# Side-chain swaps in a minibinder against an Alteromonas outer membrane β-barrel protein

The starting design was an 88-residue minibinder, modelled against an outer membrane β-barrel protein from Alteromonas. Every structure and effect described here was computed, and none was measured.

Target sequence: MLKAKIQWLALGLLVCWSVSNAQATENMYAVISAGYADSEFAQYSGGSVAYKLAIGYEIHRQWYIEGGYQRLASDEADAGDLLIGLEGDALFISALGKASAREGELFYRLGAMRADLSGYRLESSTCDNAPCTVETAYDDGIFAGVIGIGFDWYVGLNTMVRFEVEHISGEDSFQSNAAYLGFRYNFN

Starting design: DKKEIEFNLDIDAEDDDDAYEEAEEFLKERLGPNSGLFQIAKQPLLEILGRSHGTFTVRAKDANGNRHEVTFVRDGNRLTITYRKTTN

This is the structural model for those sequences.
């Protein structure tokens, strides 16, 4: 009984692996990155841990396209009289120009994103001659452009380490500067 | 049982000055000119008028436990202001 279930699971995994390797992954790679971003939006600002997940595809010898998800992460401000929070995540698409070297690939990025941004602020005030806390919240979806430069180092057979810095600028004075350290896996 | 009172105003925000005056009078009438909530709500009102879209929500709880909420929603030239009071 147990051996038969293991055989079916093993067969299923083998089939999934074979299909993925054979038809959907040629000239493709995945990147997972984490880093730190300093962002500004609607008088809300802050630095936070950020992460990025991307799938890349070589469309030409020195040109790649990447699409993915990016979280700018949220931080709540200090527990004083004023509490400020900024949250953001985005879907992006980028073109990467790459130059090869012995140790890896230098690249530059030009892309666009749709970001969903939220912020809030707590303020102390007076309501009918008594203390009260007033919460102001903001929520918006924006379009932004991104530029970046980075380097992918060869560290294994199909594995690379990425370092990248980015500048994001978009609607409603959204700006962010970030640095990422990531792992790239090539599906060859 | 909680009671909720809601007031709505739809404004054509093509002229920022006219939109601000109309919104300010609406809020002043509902919240009172010396209300801390009214004074704080002026800043989100100014910010939404400088944008093409977005949502600002201002919330406060008064000394009697009543909840006050002002929401500004802008979509192009349409600005909608909602004041909601929930009595406990």
């Amino acid at each position: 009984m147990l051996k038969a279930k293991i055989q079916w699971l093993a067969l299923g995994l083998l089939v999934c692996w074979s299909v993925s390797n054979a038809q959907a992954t040629e000239n493709m790679y995945a990147v997972i990155s984490a880093g730190y971003a300093d962002s500004e939006f609607a008088q809300y600002s802050g630095g936070s841990v950020a992460y990025k997940l991307a799938i890349g595809y070589e469309i030409h010898r020195q040109w790649y396209i990447e699409g993915g998800y990016q979280r700018l992460a949220s931080d709540e401000a200090d527990a004083g009289d004023l509490l400020i929070g900024l949250e953001g995540d985005a879907l992006f698409i980028s073109a990467l120009g790459k130059a090869s070297a012995r140790e890896g690939e230098l690249f530059y990025r030009l892309g666009a994103m749709r970001a969903d941004l939220s912020g809030y602020r707590l303020e102390s005030s007076t309501c009918d001659n008594a203390p009260c806390t007033v919460e102001t919240a903001y929520d918006d979806g924006i379009f932004a452009g991104v530029i970046g430069i980075g380097f992918d180092w060869y560290v294994g057979l199909n594995t690379m380490v990425r370092f990248e810095v980015e500048h994001i600028s978009g609607e409603d004075s959204f700006q962010s500067n970030a640095a990422y350290l990531g792992f790239r896996y090539n599906f060859n | 049982d909680k009671k909720e009172i809601e007031f709505n105003l739809d404004i054509d925000a093509e002229d920022d000055d006219d939109a601000y005056e109309e919104a300010e009078e609406f809020l002043k009438e509902r919240l009172g000119p010396n209300s801390g909530l009214f004074q704080i709500a002026k800043q989100p009102l100014l910010e939404i008028l400088g944008r093409s879209h977005g949502t600002f929500t201002v919330r406060a709880k008064d000394a009697n436990g009543n909840r006050h909420e002002v929401t500004f929603v802008r979509d192009g030239n349409r600005l909608t202001i909602t004041y909601r009071k929930t009595t406990n």

The binder's second strand lay alongside a target strand, with Thr55, Thr57 and Arg59 making backbone hydrogen bonds to target Asp139, Ala137 and Glu135. Its second helix rested on the same strand, placing Ile40 on target Val134 and Pro44 on target Thr136. The loop between helix and strand carried Arg51 and His53 to a patch that included target Asp140 and Asp172.

Each mutant was made from and compared with the reference, the best design up to that point. Residues belong to the binder unless marked as the target's.

## Glu47 to Gln, Phe56 to Trp, Lys61 to Thr

Glu47, in the second helix, hydrogen-bonded to target Gln43. On the pairing strand, Phe56 lay against target Tyr138, and Lys61 grazed target Cys132 and Thr133. The three swaps were computed to be neutral. Trp56 reached target Ala42 and Thr136 as well as Tyr138, but the hydrogen bond at position 47 and the Pro44 contact were lost, so gains and losses may have cancelled.

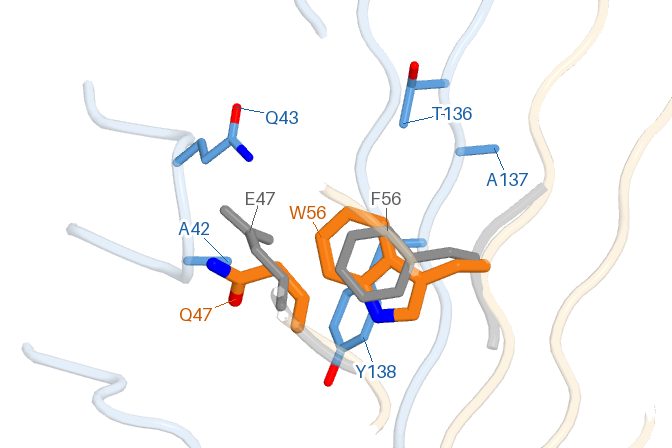
Phe56 to Trp and Glu47 to Gln near target Ala42, Gln43 and Tyr138, with old side chains gray, new ones orange and target residues blue. The close-ups each come from a single predicted structure, whose polar contacts are dashed; the text follows the consensus of the predictions, so the two can differ.

## Glu47 to Thr, Phe56 to Met, Ala60 to Lys

Positions 47 and 56 changed again, along with Ala60, a strand residue that lightly touched target Cys127, Thr133 and Val134. This mutant was computed to be unfavorable, and it could not be placed reliably on the target. Removing the ring beside target Tyr138 or crowding position 60 may have contributed.

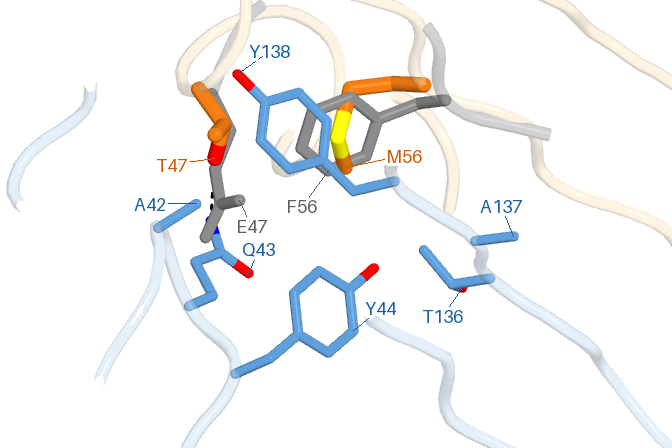
Phe56 to Met and Glu47 to Thr, with target Ala42, Gln43 and Tyr138.

## Phe56 to Trp

The ring facing target Tyr138 was enlarged on its own. The computed effect was neutral. Trp56 kept that contact and added target Ala42, while Arg51 lost its hold on target Tyr138, suggesting that one contact had been traded for another.

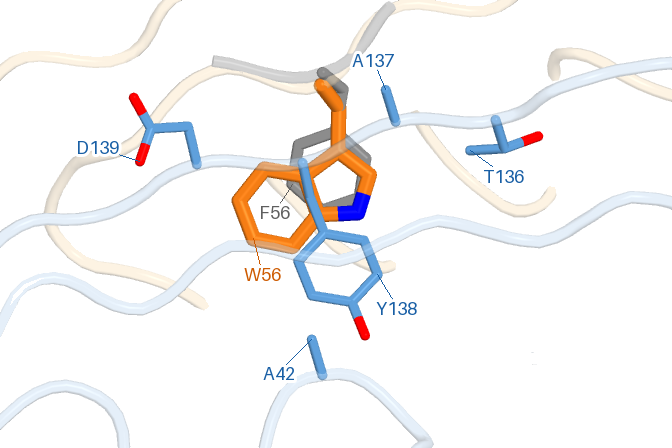
Phe56 to Trp beside target Ala42 and Tyr138.

## Ile40 to Lys, His53 to Phe, Arg59 to Tyr

Ile40 covered target Val134, His53 hydrogen-bonded to target Asp140, and Arg59 formed a salt bridge with target Glu135. Replacing all three was computed to be strongly unfavorable. No dependable binding mode emerged, plausibly because a charge entered a hydrophobic contact while two acidic groups lost their partners.

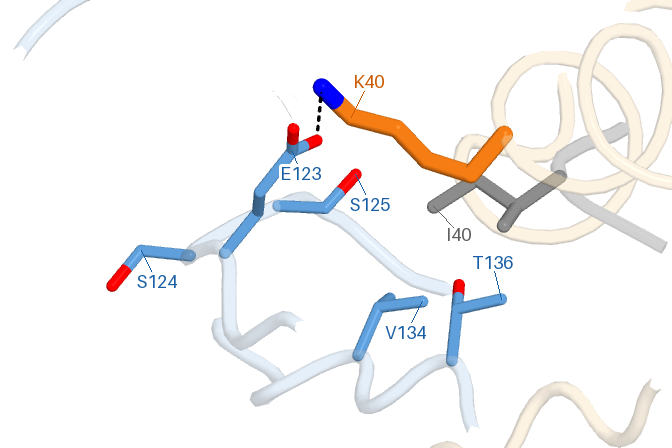
Ile40 to Lys near target Glu123, Val134 and Thr136.

## Ile40 to Leu, His53 to Leu, Arg59 to Gln

The same partners of target Val134, Asp140 and Glu135 received different side chains. The result was computed to be strongly unfavorable, again with an uncertain placement. Leucine preserved the hydrophobic character of position 40, which casts suspicion on the lost polar pairings, although its different branching could also have mattered.

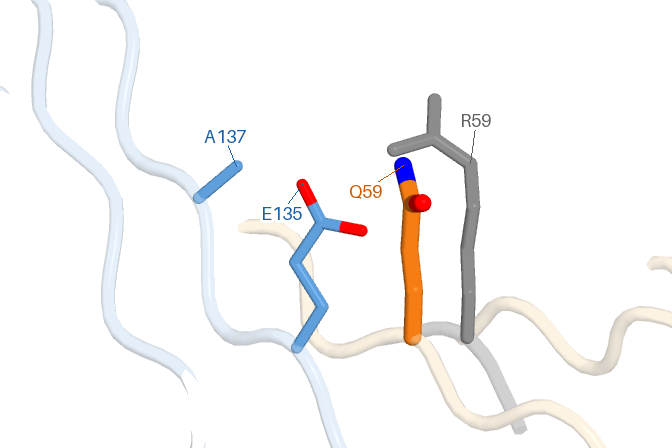
Arg59 to Gln beside target Glu135 and Ala137.

## His53 to Asn, Val58 to Ala, Ala60 to Leu

His53 bonded to target Asp140, whereas the strand residues Val58 and Ala60 only brushed the region around target Val134. These swaps were computed to be unfavorable and left the complex poorly defined. Asparagine can donate hydrogen bonds but may not match histidine's reach, and either strand swap could have disturbed the fit.

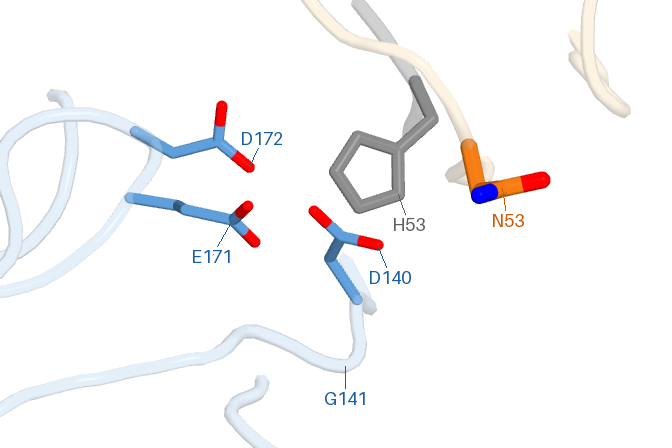
His53 to Asn near target Asp140, Glu171 and Asp172.

## Ile40 to Trp

The helix residue resting on target Val134 became a large aromatic. This single swap was computed to be unfavorable, with no trustworthy arrangement of the two chains. The indole ring was probably too bulky for the space between helix and target strand.

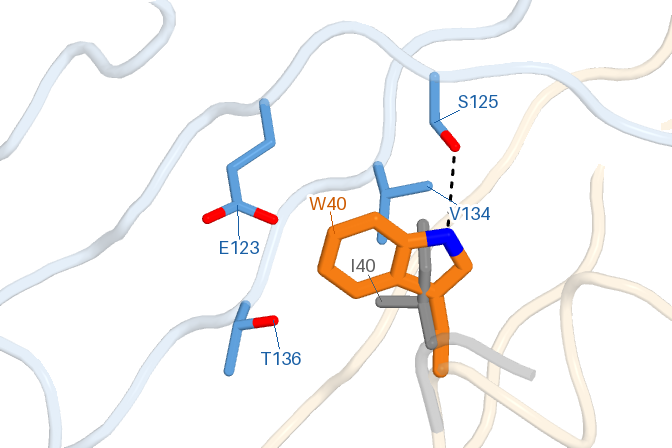
Ile40 to Trp, with target Glu123, Ser125, Val134 and Thr136.

## Gly36 to Ala, Ile40 to Leu, Arg51 to Lys

Gly36, in the second helix, made a backbone hydrogen bond with target Thr126, and Ile40 sat on target Val134. Arg51 lay against target Ala42, hydrogen-bonded to target Tyr138 and formed a salt bridge with target Asp172. Although chemically conservative, the set was computed to be unfavorable. The binder's position became uncertain, perhaps because the helix tolerated little change in shape, but no swap could be singled out.

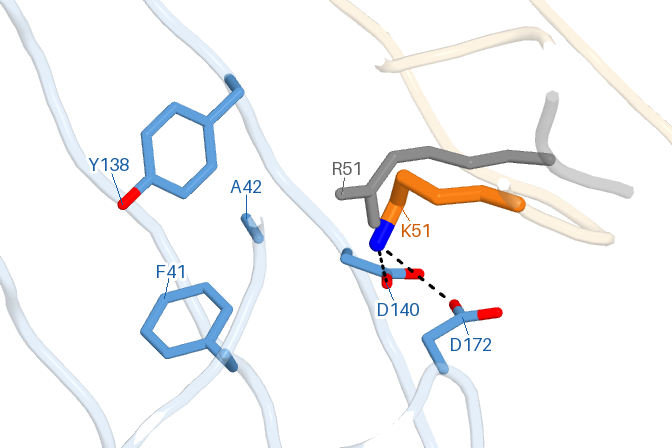
Arg51 to Lys among target Tyr138, Asp140 and Asp172.

## Gly32 to Asn

Gly32, in the loop before the second helix, had no consistent contact with the target. The swap was computed to be strongly favorable, and this mutant became the reference. Asn32 hydrogen-bonded to Asp128 in a target loop, probably anchoring that end of the interface, as an amide is a good donor to a carboxylate. At the other end, Arg51 lost its contacts with target Tyr138 and its salt bridge to target Asp172.

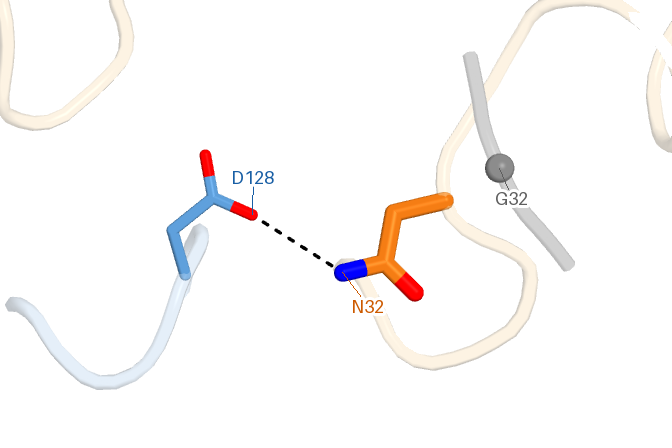
Gly32 to Asn beside target Asp128.

## Arg51 to Met

In the new reference, Arg51 rested against target Phe41 and Asp172 and formed a salt bridge with target Asp140. Methionine here was computed to be favorable and was carried forward with Asn32. Met51 lay against target Tyr138 and Asp172, and His53 gained a hydrogen bond to the backbone of target Gly141. The positive charge was thus dispensable, and a flexible nonpolar chain may have let the loop settle more closely.

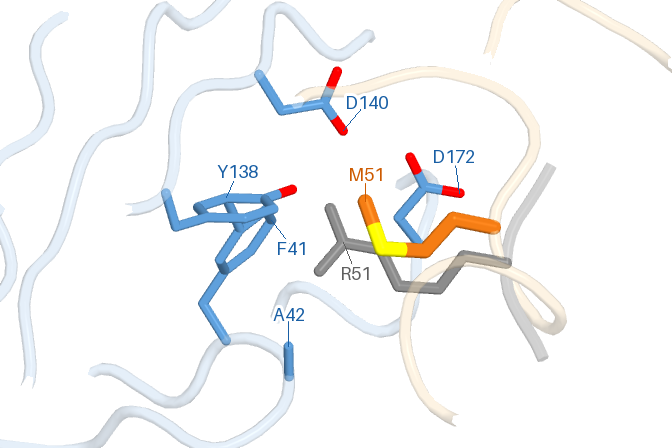
Arg51 to Met, with target Phe41, Tyr138, Asp140 and Asp172.

## Glu47 to Tyr, Phe56 to Ile, Val58 to Ala

Glu47 now lay against target Ala42 and Gln43, Phe56 met target Tyr138, and Val58 skimmed target Val134 to Thr136. Together these swaps were computed to be strongly unfavorable. Tyr47 and Ile56 still reached target Gln43 and Tyr138, and the loop picked up contacts. However, Asn32 lost its bond to target Asp128, Ile40 left target Glu123 and Met51 left target Tyr138. Smaller strand side chains may have shifted the binder's seating.

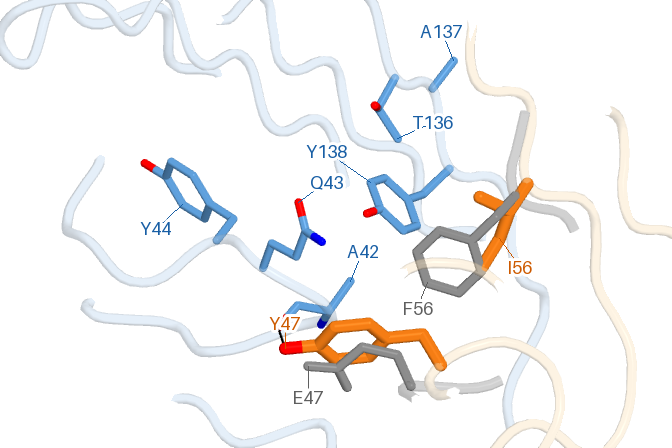
Phe56 to Ile and Glu47 to Tyr near target Ala42, Gln43 and Tyr138.

## His53 to Asp

His53 by now hydrogen-bonded to target Asp140, Glu171 and the Gly141 backbone, and it touched target Ile142. Aspartate in its place was computed to be strongly unfavorable, and no credible complex was obtained. The likely cause was the loss of a hydrogen-bond donor, compounded by repulsion from the neighboring carboxylates.

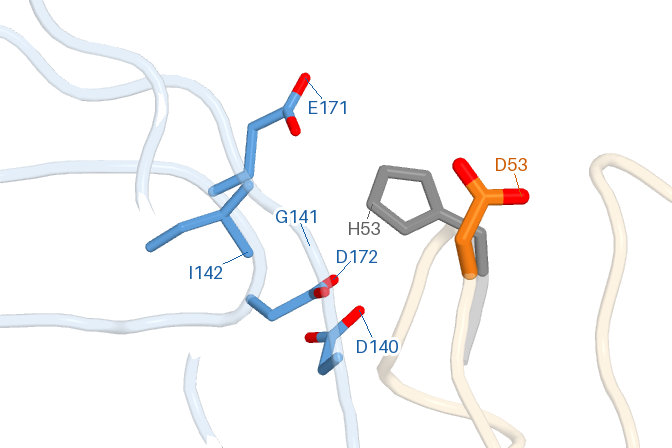
Close-up of His53 to Asp with target Asp140, Gly141, Ile142 and Glu171.

## Glu47 to Gln, Ala63 to Glu, Arg67 to Thr

Glu47 contacted target Ala42 and Gln43, loop residue Ala63 just reached target Ala130, and Arg67, on the third strand, made no lasting contact. The combination was computed to be neutral. Gln47 added a hydrogen bond to the backbone of target Gln43, Glu63 settled on target Ala130, and Asp62 no longer sat close to the like-charged target Asp128. These apparent gains did not account for the unchanged outcome.

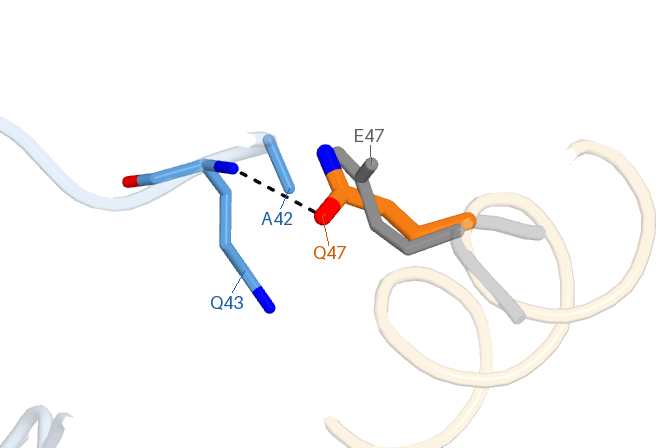
Glu47 to Gln beside target Ala42 and Gln43.

## Gly50 to Lys, Met51 to Val, Ala60 to Pro

Gly50, at the end of the second helix, had no regular target partner. Met51 touched target Tyr138 and Asp172, and Ala60 touched target Val134. This mutant was computed to be strongly unfavorable and could not be positioned with confidence. Proline lacks a backbone NH and may have distorted the pairing strand, though a shorter residue 51 or the loss of glycine's flexibility could also have been responsible.

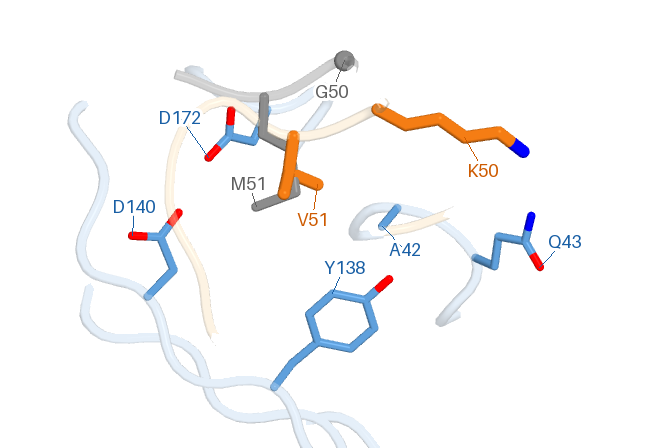
Met51 to Val and Gly50 to Lys near target Gln43, Tyr138 and Asp172.

## Gly36 to Thr

A branched side chain was added where the helix backbone bonded to target Thr126. The swap was computed to be strongly unfavorable. Thr36 hydrogen-bonded to the backbone of target Thr126 and touched target Cys127, but the backbone-to-backbone bond disappeared, as did the Asn32 bond to target Asp128 and the Met51 contact with target Tyr138. The added bulk probably prevented the close approach that glycine allowed.

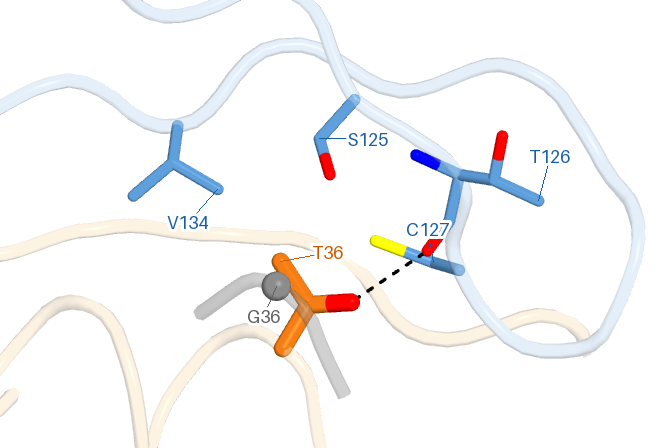
Gly36 to Thr, with target Ser125, Thr126 and Cys127.

## Phe38 to Tyr, Phe56 to Trp, Asp62 to Met

Phe38, in the second helix, had no persistent target contact, Phe56 lay on target Tyr138, and the strand residue Asp62 sat near the negative charge of target Asp128. The set was computed to be favorable and became the reference. Met62 packed against target Cys127, Trp56 stayed on target Tyr138, and Tyr38 remained out of contact. Glu47 gained a salt bridge to target Arg121 and Ser52 a hydrogen bond to target Asp172, while Met51 left target Tyr138. Exchanging repulsion for a nonpolar contact at position 62 was a plausible contributor, but that swap was never tested alone.

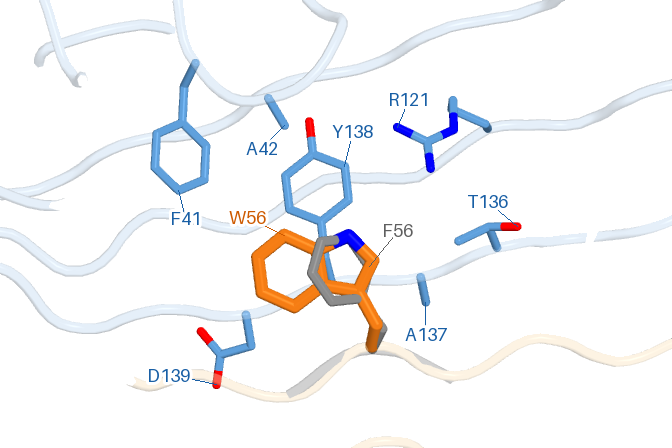
Phe56 to Trp among target Ala42, Arg121, Thr136 and Tyr138.

## The resulting design and the target's preferences

The best design carried Asn32, Tyr38, Met51, Trp56 and Met62. Relative to the start, these swaps were computed to be strongly favorable, and the predicted interface was confident.

Final design: DKKEIEFNLDIDAEDDDDAYEEAEEFLKERLNPNSGLYQIAKQPLLEILGMSHGTWTVRAKMANGNRHEVTFVRDGNRLTITYRKTTN

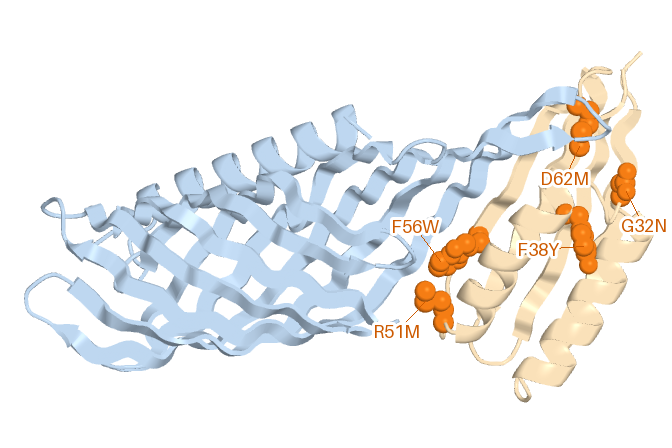
The whole final complex, with the target pale blue, the binder pale orange and side chains that differ from the start as orange spheres.

The predictions favored a binder that paired its strand with target Glu135 to Asp139 and offered hydrogen-bond donors to the acidic groups at both ends: Asn32 for target Asp128, and His53 for target Asp140 and Glu171. Between them, they favored glycine at 36, the compact hydrophobic Ile40 on target Val134, and methionine over arginine at 51. Either phenylalanine or tryptophan at 56 suited target Tyr138. Arg59 opposite target Glu135, a small residue at 60 and the nonpolar Met62 on target Cys127 were also consistent with better predicted binding, though these were only varied in combination.

The clearest features to avoid were added bulk at 36 or 40 and a negative charge at 53. Extra contacts did not by themselves improve predicted binding, particularly when they came at the expense of the hydrogen bond to target Asp128.